Reshaping a minibinder against a PadR family regulator

Our target is a PadR family transcriptional regulator from Bacillota, or possibly one domain of it. The site combines greasy helical surfaces with loops that offer aromatic rings and exposed backbone.

Here is the target: MPKKSIYFKFDMLILSLLKQRDCCGYEITNSIKELSDGVIDIKEGSLYPSLYKMVDKGYISSKDEYVNRKLRVYYHIEDAGKEYLEQLIKEYLL

And here is our starting binder, 76 residues long: MKNFTKEELEEYLSEQYKMIQALNTGASSEEDIKKIEKKIREELATGSYEELLEQAEELRRYLKKVGFKFIGIENQ

Folding the sequences together gives this model.
Amino acid sequence: MPKKSIYFKFDMLILSLLKQRDCCGYEITNSIKELSDGVIDIKEGSLYPSLYKMVDKGYISSKDEYVNRKLRVYYHIEDAGKEYLEQLIKEYLL
Amino acid sequence: MKNFTKEELEEYLSEQYKMIQALNTGASSEEDIKKIEKKIREELATGSYEELLEQAEELRRYLKKVGFKFIGIENQ
Repeated sequence: MPKKSIYFKFDMLILSLLKQRDCCGYEITNSIKELSDGVIDIKEGSLYPSLYKMVDKGYISSKDEYVNRKLRVYYHIEDAGKEYLEQLIKEYLL
Repeated sequence: MKNFTKEELEEYLSEQYKMIQALNTGASSEEDIKKIEKKIREELATGSYEELLEQAEELRRYLKKVGFKFIGIENQ
């Protein structure tokens, strides 16, 4: 009986986006809302605990960038994060 | 989920709904998360086994569809 594979992991969505390109928090929430047809409409502040945890584990990294004279934090997937994403895909989708 | 007990269906639904609601409302404190879970559990407790089973299978199918959309973008 699959134990952990039955529970959907939100990290899988974040890591999938970051594997495609570096994103700021707004881009992550907007993409998830679009692809979930509005059902997962994340408040940006709710995203950060997940991001901080993955940064702490080394799955992603963050970089401050200036966009139109405003500071934005962009996230980048690391090799450990790609390995974790592959595991999540195998456990939940395959 | 055909072999799940009613309690196992409630646990599955509670965990998944709790995750989504916490994300959608901005809830982060342990107290707020517990309030969300309590309300979800109260609502689920009124459901029949058949209603909970349909609800859990529908949610599981939906979340897999979402996951495949994200993977399709990357692997295509």

The binder's first helix lies against the target's loops around Tyr7 and Asp41, while its third helix meets the target's Leu13, Leu35 and Leu93. Every structure and outcome here is computed, not measured. Each mutant is made from, and compared with, the best design so far, which we call the parent sequence.

1. Carrying Ile71 to Leu, the binder forms a stronger predicted interaction than the parent sequence does. Both side chains sit on the third helix against the target's Ile89 and Leu93, so perhaps leucine's branching simply fits that hydrophobic patch better. We keep Leu71.

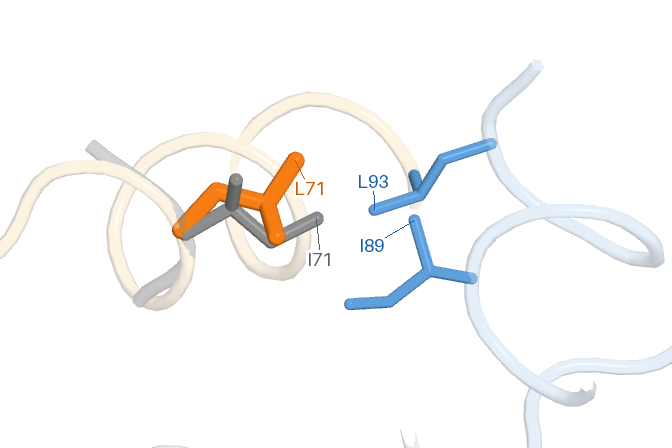
Ile71 to Leu, with the old side chain gray, the new one orange, and the target's Ile89 and Leu93 blue. Here and below, any dashes link polar atoms that lie close in one sampled model; the text goes by what most predictions agree on, which may be fewer bonds.

2. Assuming the binder acquires Arg60 to Asn, we expect a far less stable complex. This third-helix arginine only grazes the target's Tyr92, and asparagine only grazes its Ile6. The binder's Lys64 trades contact with target Leu93 for a hydrogen bond to the Tyr92 backbone, which hardly explains so large a loss.

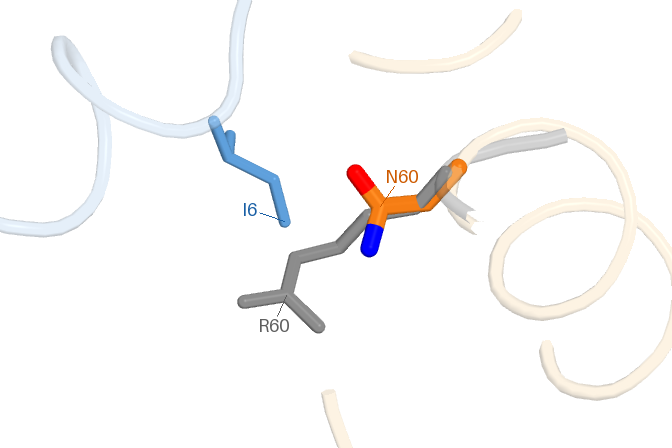
Arg60 to Asn, beside the target's Ile6.

3. The mutant with Val66 to Tyr and Phe70 to Trp is predicted to bind far less avidly. In the parent sequence, both third-helix residues touch the target's Leu13, and Phe70 also reaches its Ser16, Leu17, Ile32 and Leu35. The mutant cannot be placed reliably. Crowding is plausible, but we can't blame either swap alone.

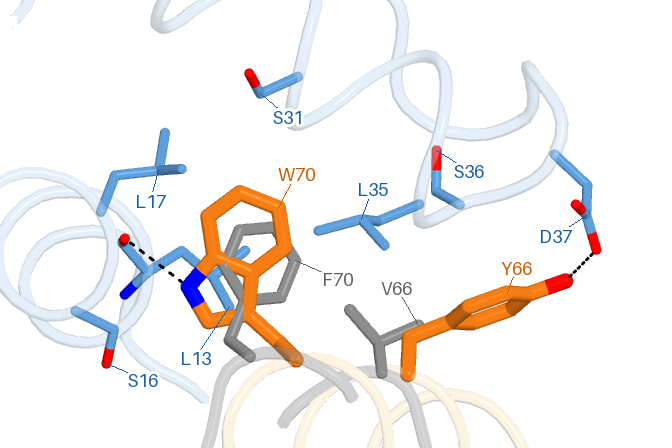
Val66 to Tyr and Phe70 to Trp, near the target's Leu13, Leu35 and Ser36.

4. With Phe70 to Tyr, the modelled interaction is far weaker. The ring keeps the target's Leu17 and Leu35 and gains Gln20, but leaves Leu13, Ser16 and Ile32. The binder's Lys69 also loses its salt bridge to target Asp37. The added hydroxyl may be unwelcome in this largely hydrophobic pocket.

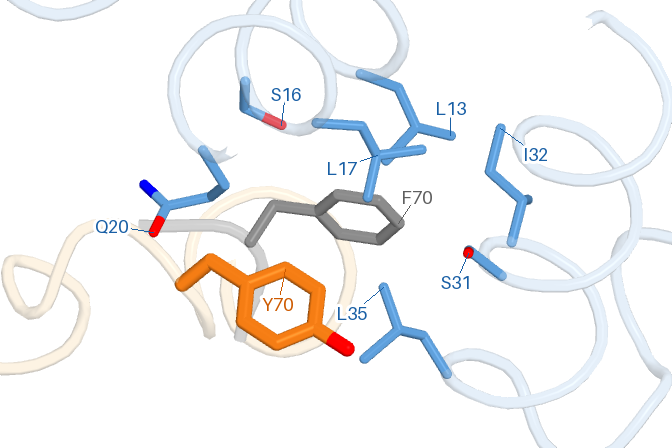
Phe70 to Tyr, among the target's Leu13, Leu17, Gln20 and Leu35.

5. If the binder acquires Gly26 to Leu, the complex is predicted to be far less stable. Glycine sits in the loop after the first helix, brushing the target's Lys43 and Ser46. With leucine, no trustworthy arrangement emerges, possibly because this turn needs glycine's small size or flexibility.

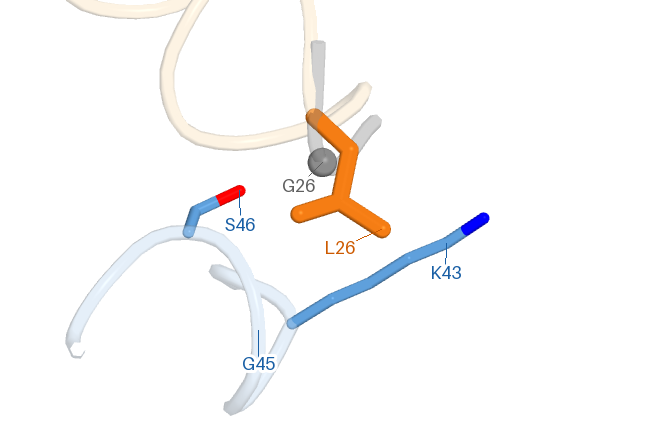
Gly26 to Leu, by the target's Lys43, Gly45 and Ser46.

6. The Glu74 to Met mutant is predicted to bind more avidly than the parent sequence. Out in the binder's tail, glutamate scarcely reaches the target's Gln20, whereas methionine lies against its Ser16, Lys19, Leu85 and Ile89. A flexible, uncharged chain seems to suit this partly greasy surface. We carry Met74 forward.

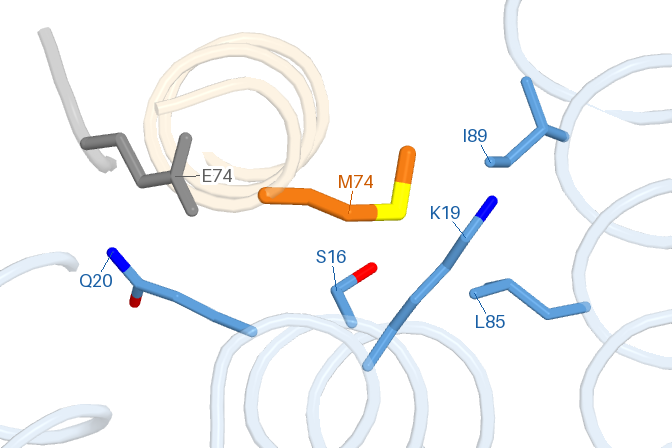
Glu74 to Met, with the old binder laid onto the new pose, near the target's Ser16, Lys19, Leu85 and Ile89.

7. Carrying Phe70 to Ala, the binder roughly matches the parent sequence in predicted strength. The ring's pocket contacts vanish, leaving a hydrogen bond from the Ala70 backbone to target Gln20. Meanwhile the binder's Tyr62, Lys64 and Lys69 settle against the target's Ser36, Leu93 and Leu35, which may compensate. The parent sequence stands.

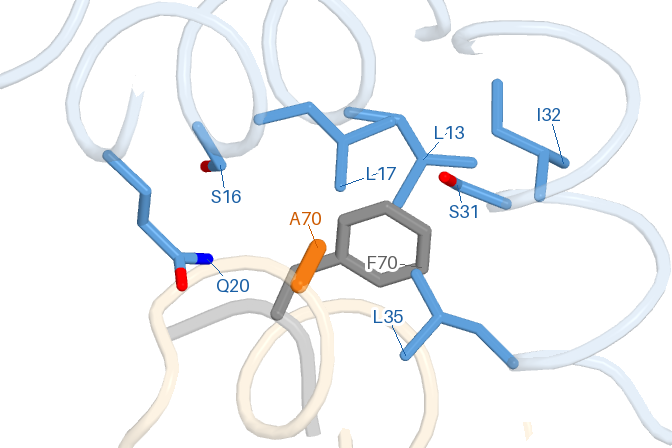
Phe70 to Ala, among the target's Leu13, Leu17, Gln20 and Leu35.

8. Assuming the binder acquires both Arg60 to Asn and Phe70 to Ala, we expect a more stable complex. Ala70 again trades pocket contacts for the bond to target Gln20, while Asn60 only brushes the target's Ile6 and Tyr92. Alanine alone is neutral, so asparagine appears to help here, although it hurts in the earlier sequence with Phe70. Perhaps the helix seats differently without the ring, but the contacts don't settle it. We keep both swaps.

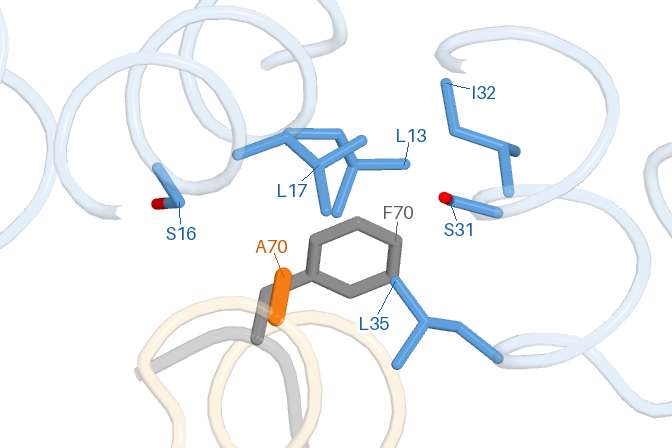
Phe70 to Ala, facing the target's Leu13, Leu17, Ile32 and Leu35.

9. The Tyr62 to Phe mutant is expected to bind about as well as the parent sequence. This third-helix ring loses its hydrogen bond to the target's Ser36 backbone but still rests on Ser36 and Val39, suggesting the hydroxyl is dispensable. We stay with tyrosine.

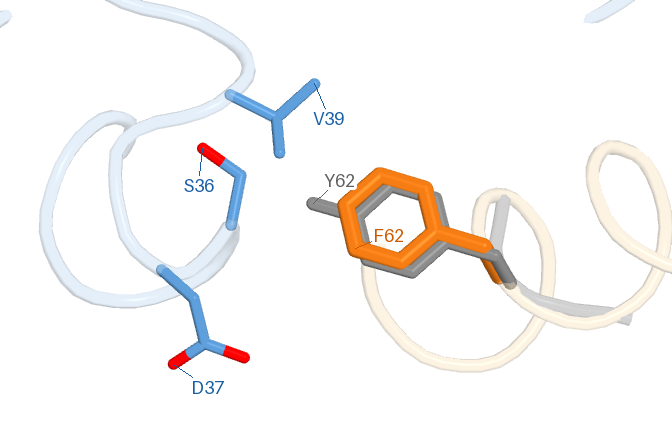
Tyr62 to Phe, beside the target's Ser36, Asp37 and Val39.

10. With Gln16 to Val, the computed interaction is far weaker. Glutamine, on the first helix, leans on the target's Tyr7 and hydrogen bonds to its Phe8 backbone. Valine touches target Ile40 instead, the binder shifts, and its Leu23 and Asn24 lose bonds to the target backbone at Lys43 and Val39. A short, branched residue apparently can't hold this helix in position.

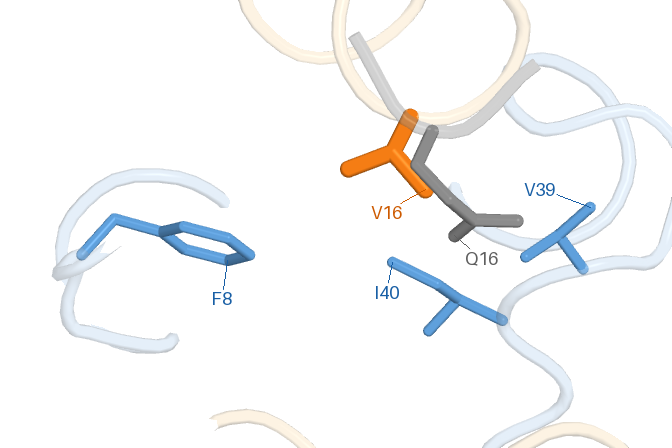
Gln16 to Val, with the old binder laid onto the new pose, near the target's Phe8, Val39 and Ile40.

11. Give the binder Leu63 to Pro and Lys69 to Arg, and the complex is predicted to be far less stable. Leucine covers the target's Phe8 and lysine bonds to its Leu35 backbone, but the mutant's placement is too uncertain to read. Proline probably disrupts the third helix, though neither swap is tested alone.

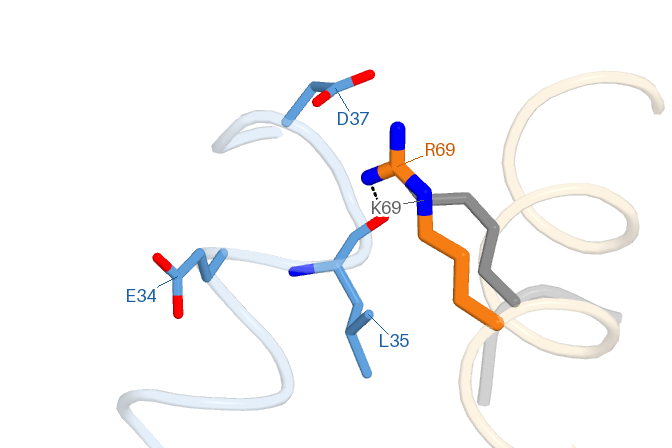
Lys69 to Arg, by the target's Glu34, Leu35 and Asp37.

12. The Thr25 to Val mutant is expected to bind about as avidly as the parent sequence. At the end of the first helix, these similarly shaped residues both just skim the target's Lys43, so the hydroxyl seems to add little. Threonine stays.

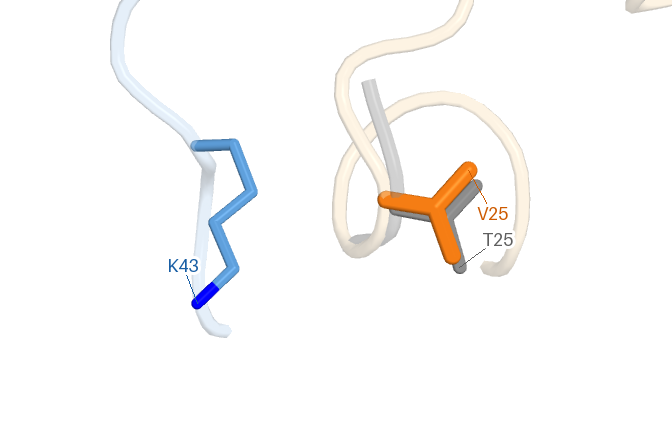
Thr25 to Val, next to the target's Lys43.

13. Carrying Tyr62 to Phe and Ala70 to Leu, the binder forms a weaker predicted interaction. Leucine refills the pocket at the target's Leu13, Ser16, Leu17 and Leu35, but the bonds to its Gln20 and Ser36 go, and binder Val66 leaves target Leu13. Since Phe62 alone is neutral, suspicion falls on leucine or the pairing.

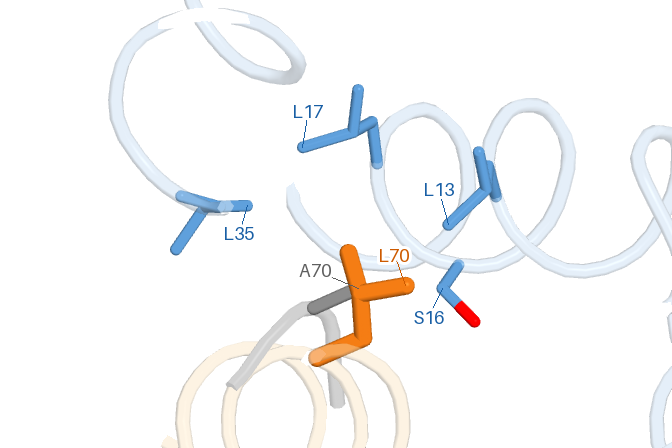
Ala70 to Leu, among the target's Leu13, Ser16, Leu17 and Leu35.

14. Assuming the binder acquires Gln16 to Leu, we expect a far less stable complex. Leucine touches the target's Tyr7 and Phe8 but cannot bond to their backbone. Glutamine's bond also disappears in some neutral mutants, so its shape and polarity may matter beyond that one link.

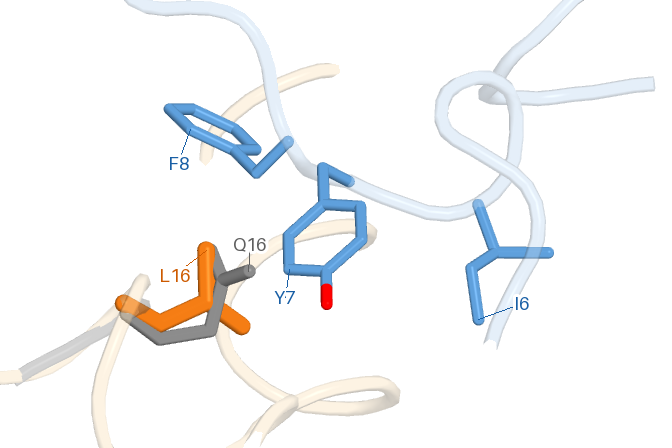
Gln16 to Leu, beside the target's Ile6, Tyr7 and Phe8.

15. The mutant with Tyr62 to Phe and Lys64 to Arg is predicted to bind about as well as the parent sequence. Arginine keeps lysine's contacts with the target's Tyr92 and Leu93 and adds a bond to the Leu93 backbone, while Phe62 gives up the bond to target Ser36. Neither swap is kept.

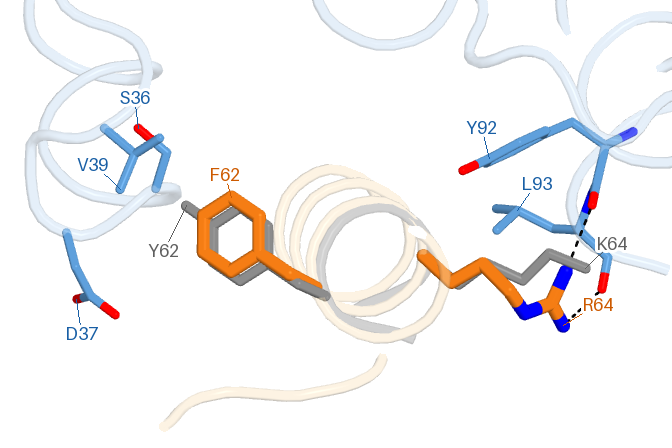
Tyr62 to Phe and Lys64 to Arg, with the target's Ser36, Val39, Tyr92 and Leu93.

16. With Thr25 to Asp, the modelled interaction is far weaker. Although threonine skims the target's Lys43, aspartate finds no lasting partner. The binder shifts, pulling its Glu15 and Gln16 off target Tyr7. A negative charge may sit poorly at this helix's C-terminal end.

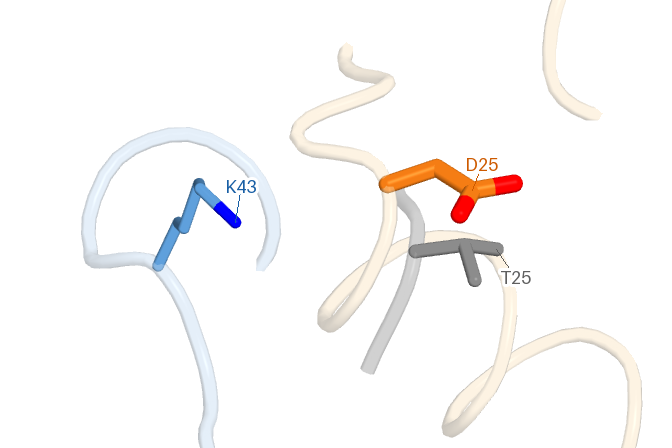
Thr25 to Asp, shown with the target's Lys43.

17. If the binder acquires Phe68 to Trp, the complex is predicted to be about as stable as before. The larger third-helix ring keeps the target's Leu93 and reaches its Leu94, with no evident net benefit. We retain phenylalanine.

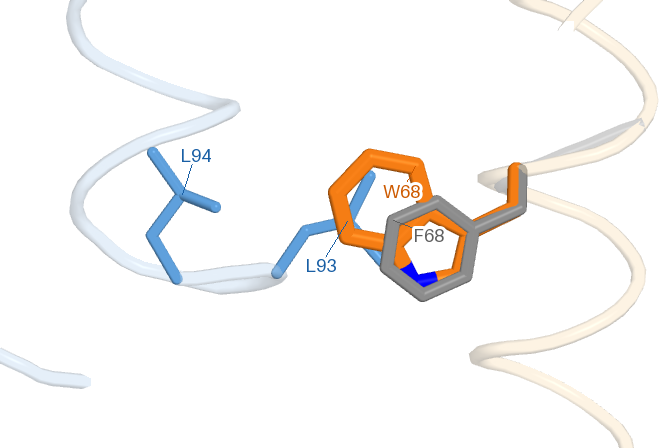
Phe68 to Trp, against the target's Leu93 and Leu94.

Our best design is therefore mutant 8, carrying Asn60, Ala70, Leu71 and Met74. Its interface is confidently modelled, and it is predicted to bind far better than the start.

Here is its sequence: MKNFTKEELEEYLSEQYKMIQALNTGASSEEDIKKIEKKIREELATGSYEELLEQAEELNRYLKKVGFKALGIMNQ

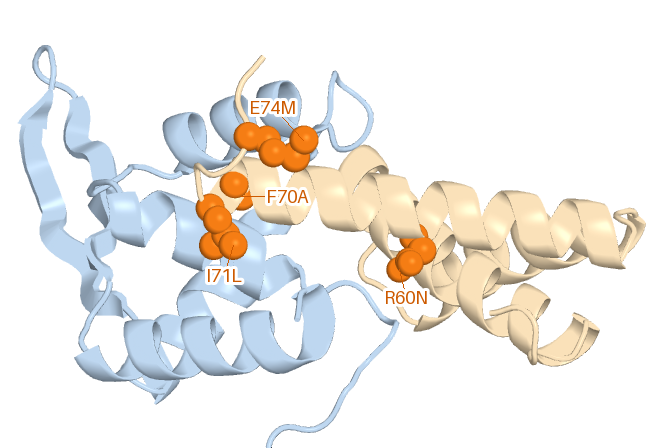
The whole final complex, with the target pale blue, the binder pale orange, and side chains that differ from the start as orange spheres.

So what does this target want? On the binder's first helix, the predictions favor glutamine at 16 against the target's Tyr7 and Phe8, with binder Leu23 and Asn24 bonding to loop backbone. On the third helix, they favor an aromatic ring at 62, Leu63 and Val66 over the target's Phe8 and Leu13, and, around its Leu93, a long basic residue at 64, an aromatic at 68 and leucine at 71. They prefer a small alanine at 70 when paired with Asn60, and methionine over glutamate at 74, although that contact is not prominent in the final complex.

The predictions argue against valine or leucine at 16, aspartate at 25, leucine at 26 and tyrosine at 70, and, less certainly, against proline in the third helix or added bulk at both 66 and 70. Filling a pocket or adding a hydrogen bond does not by itself ensure better predicted binding.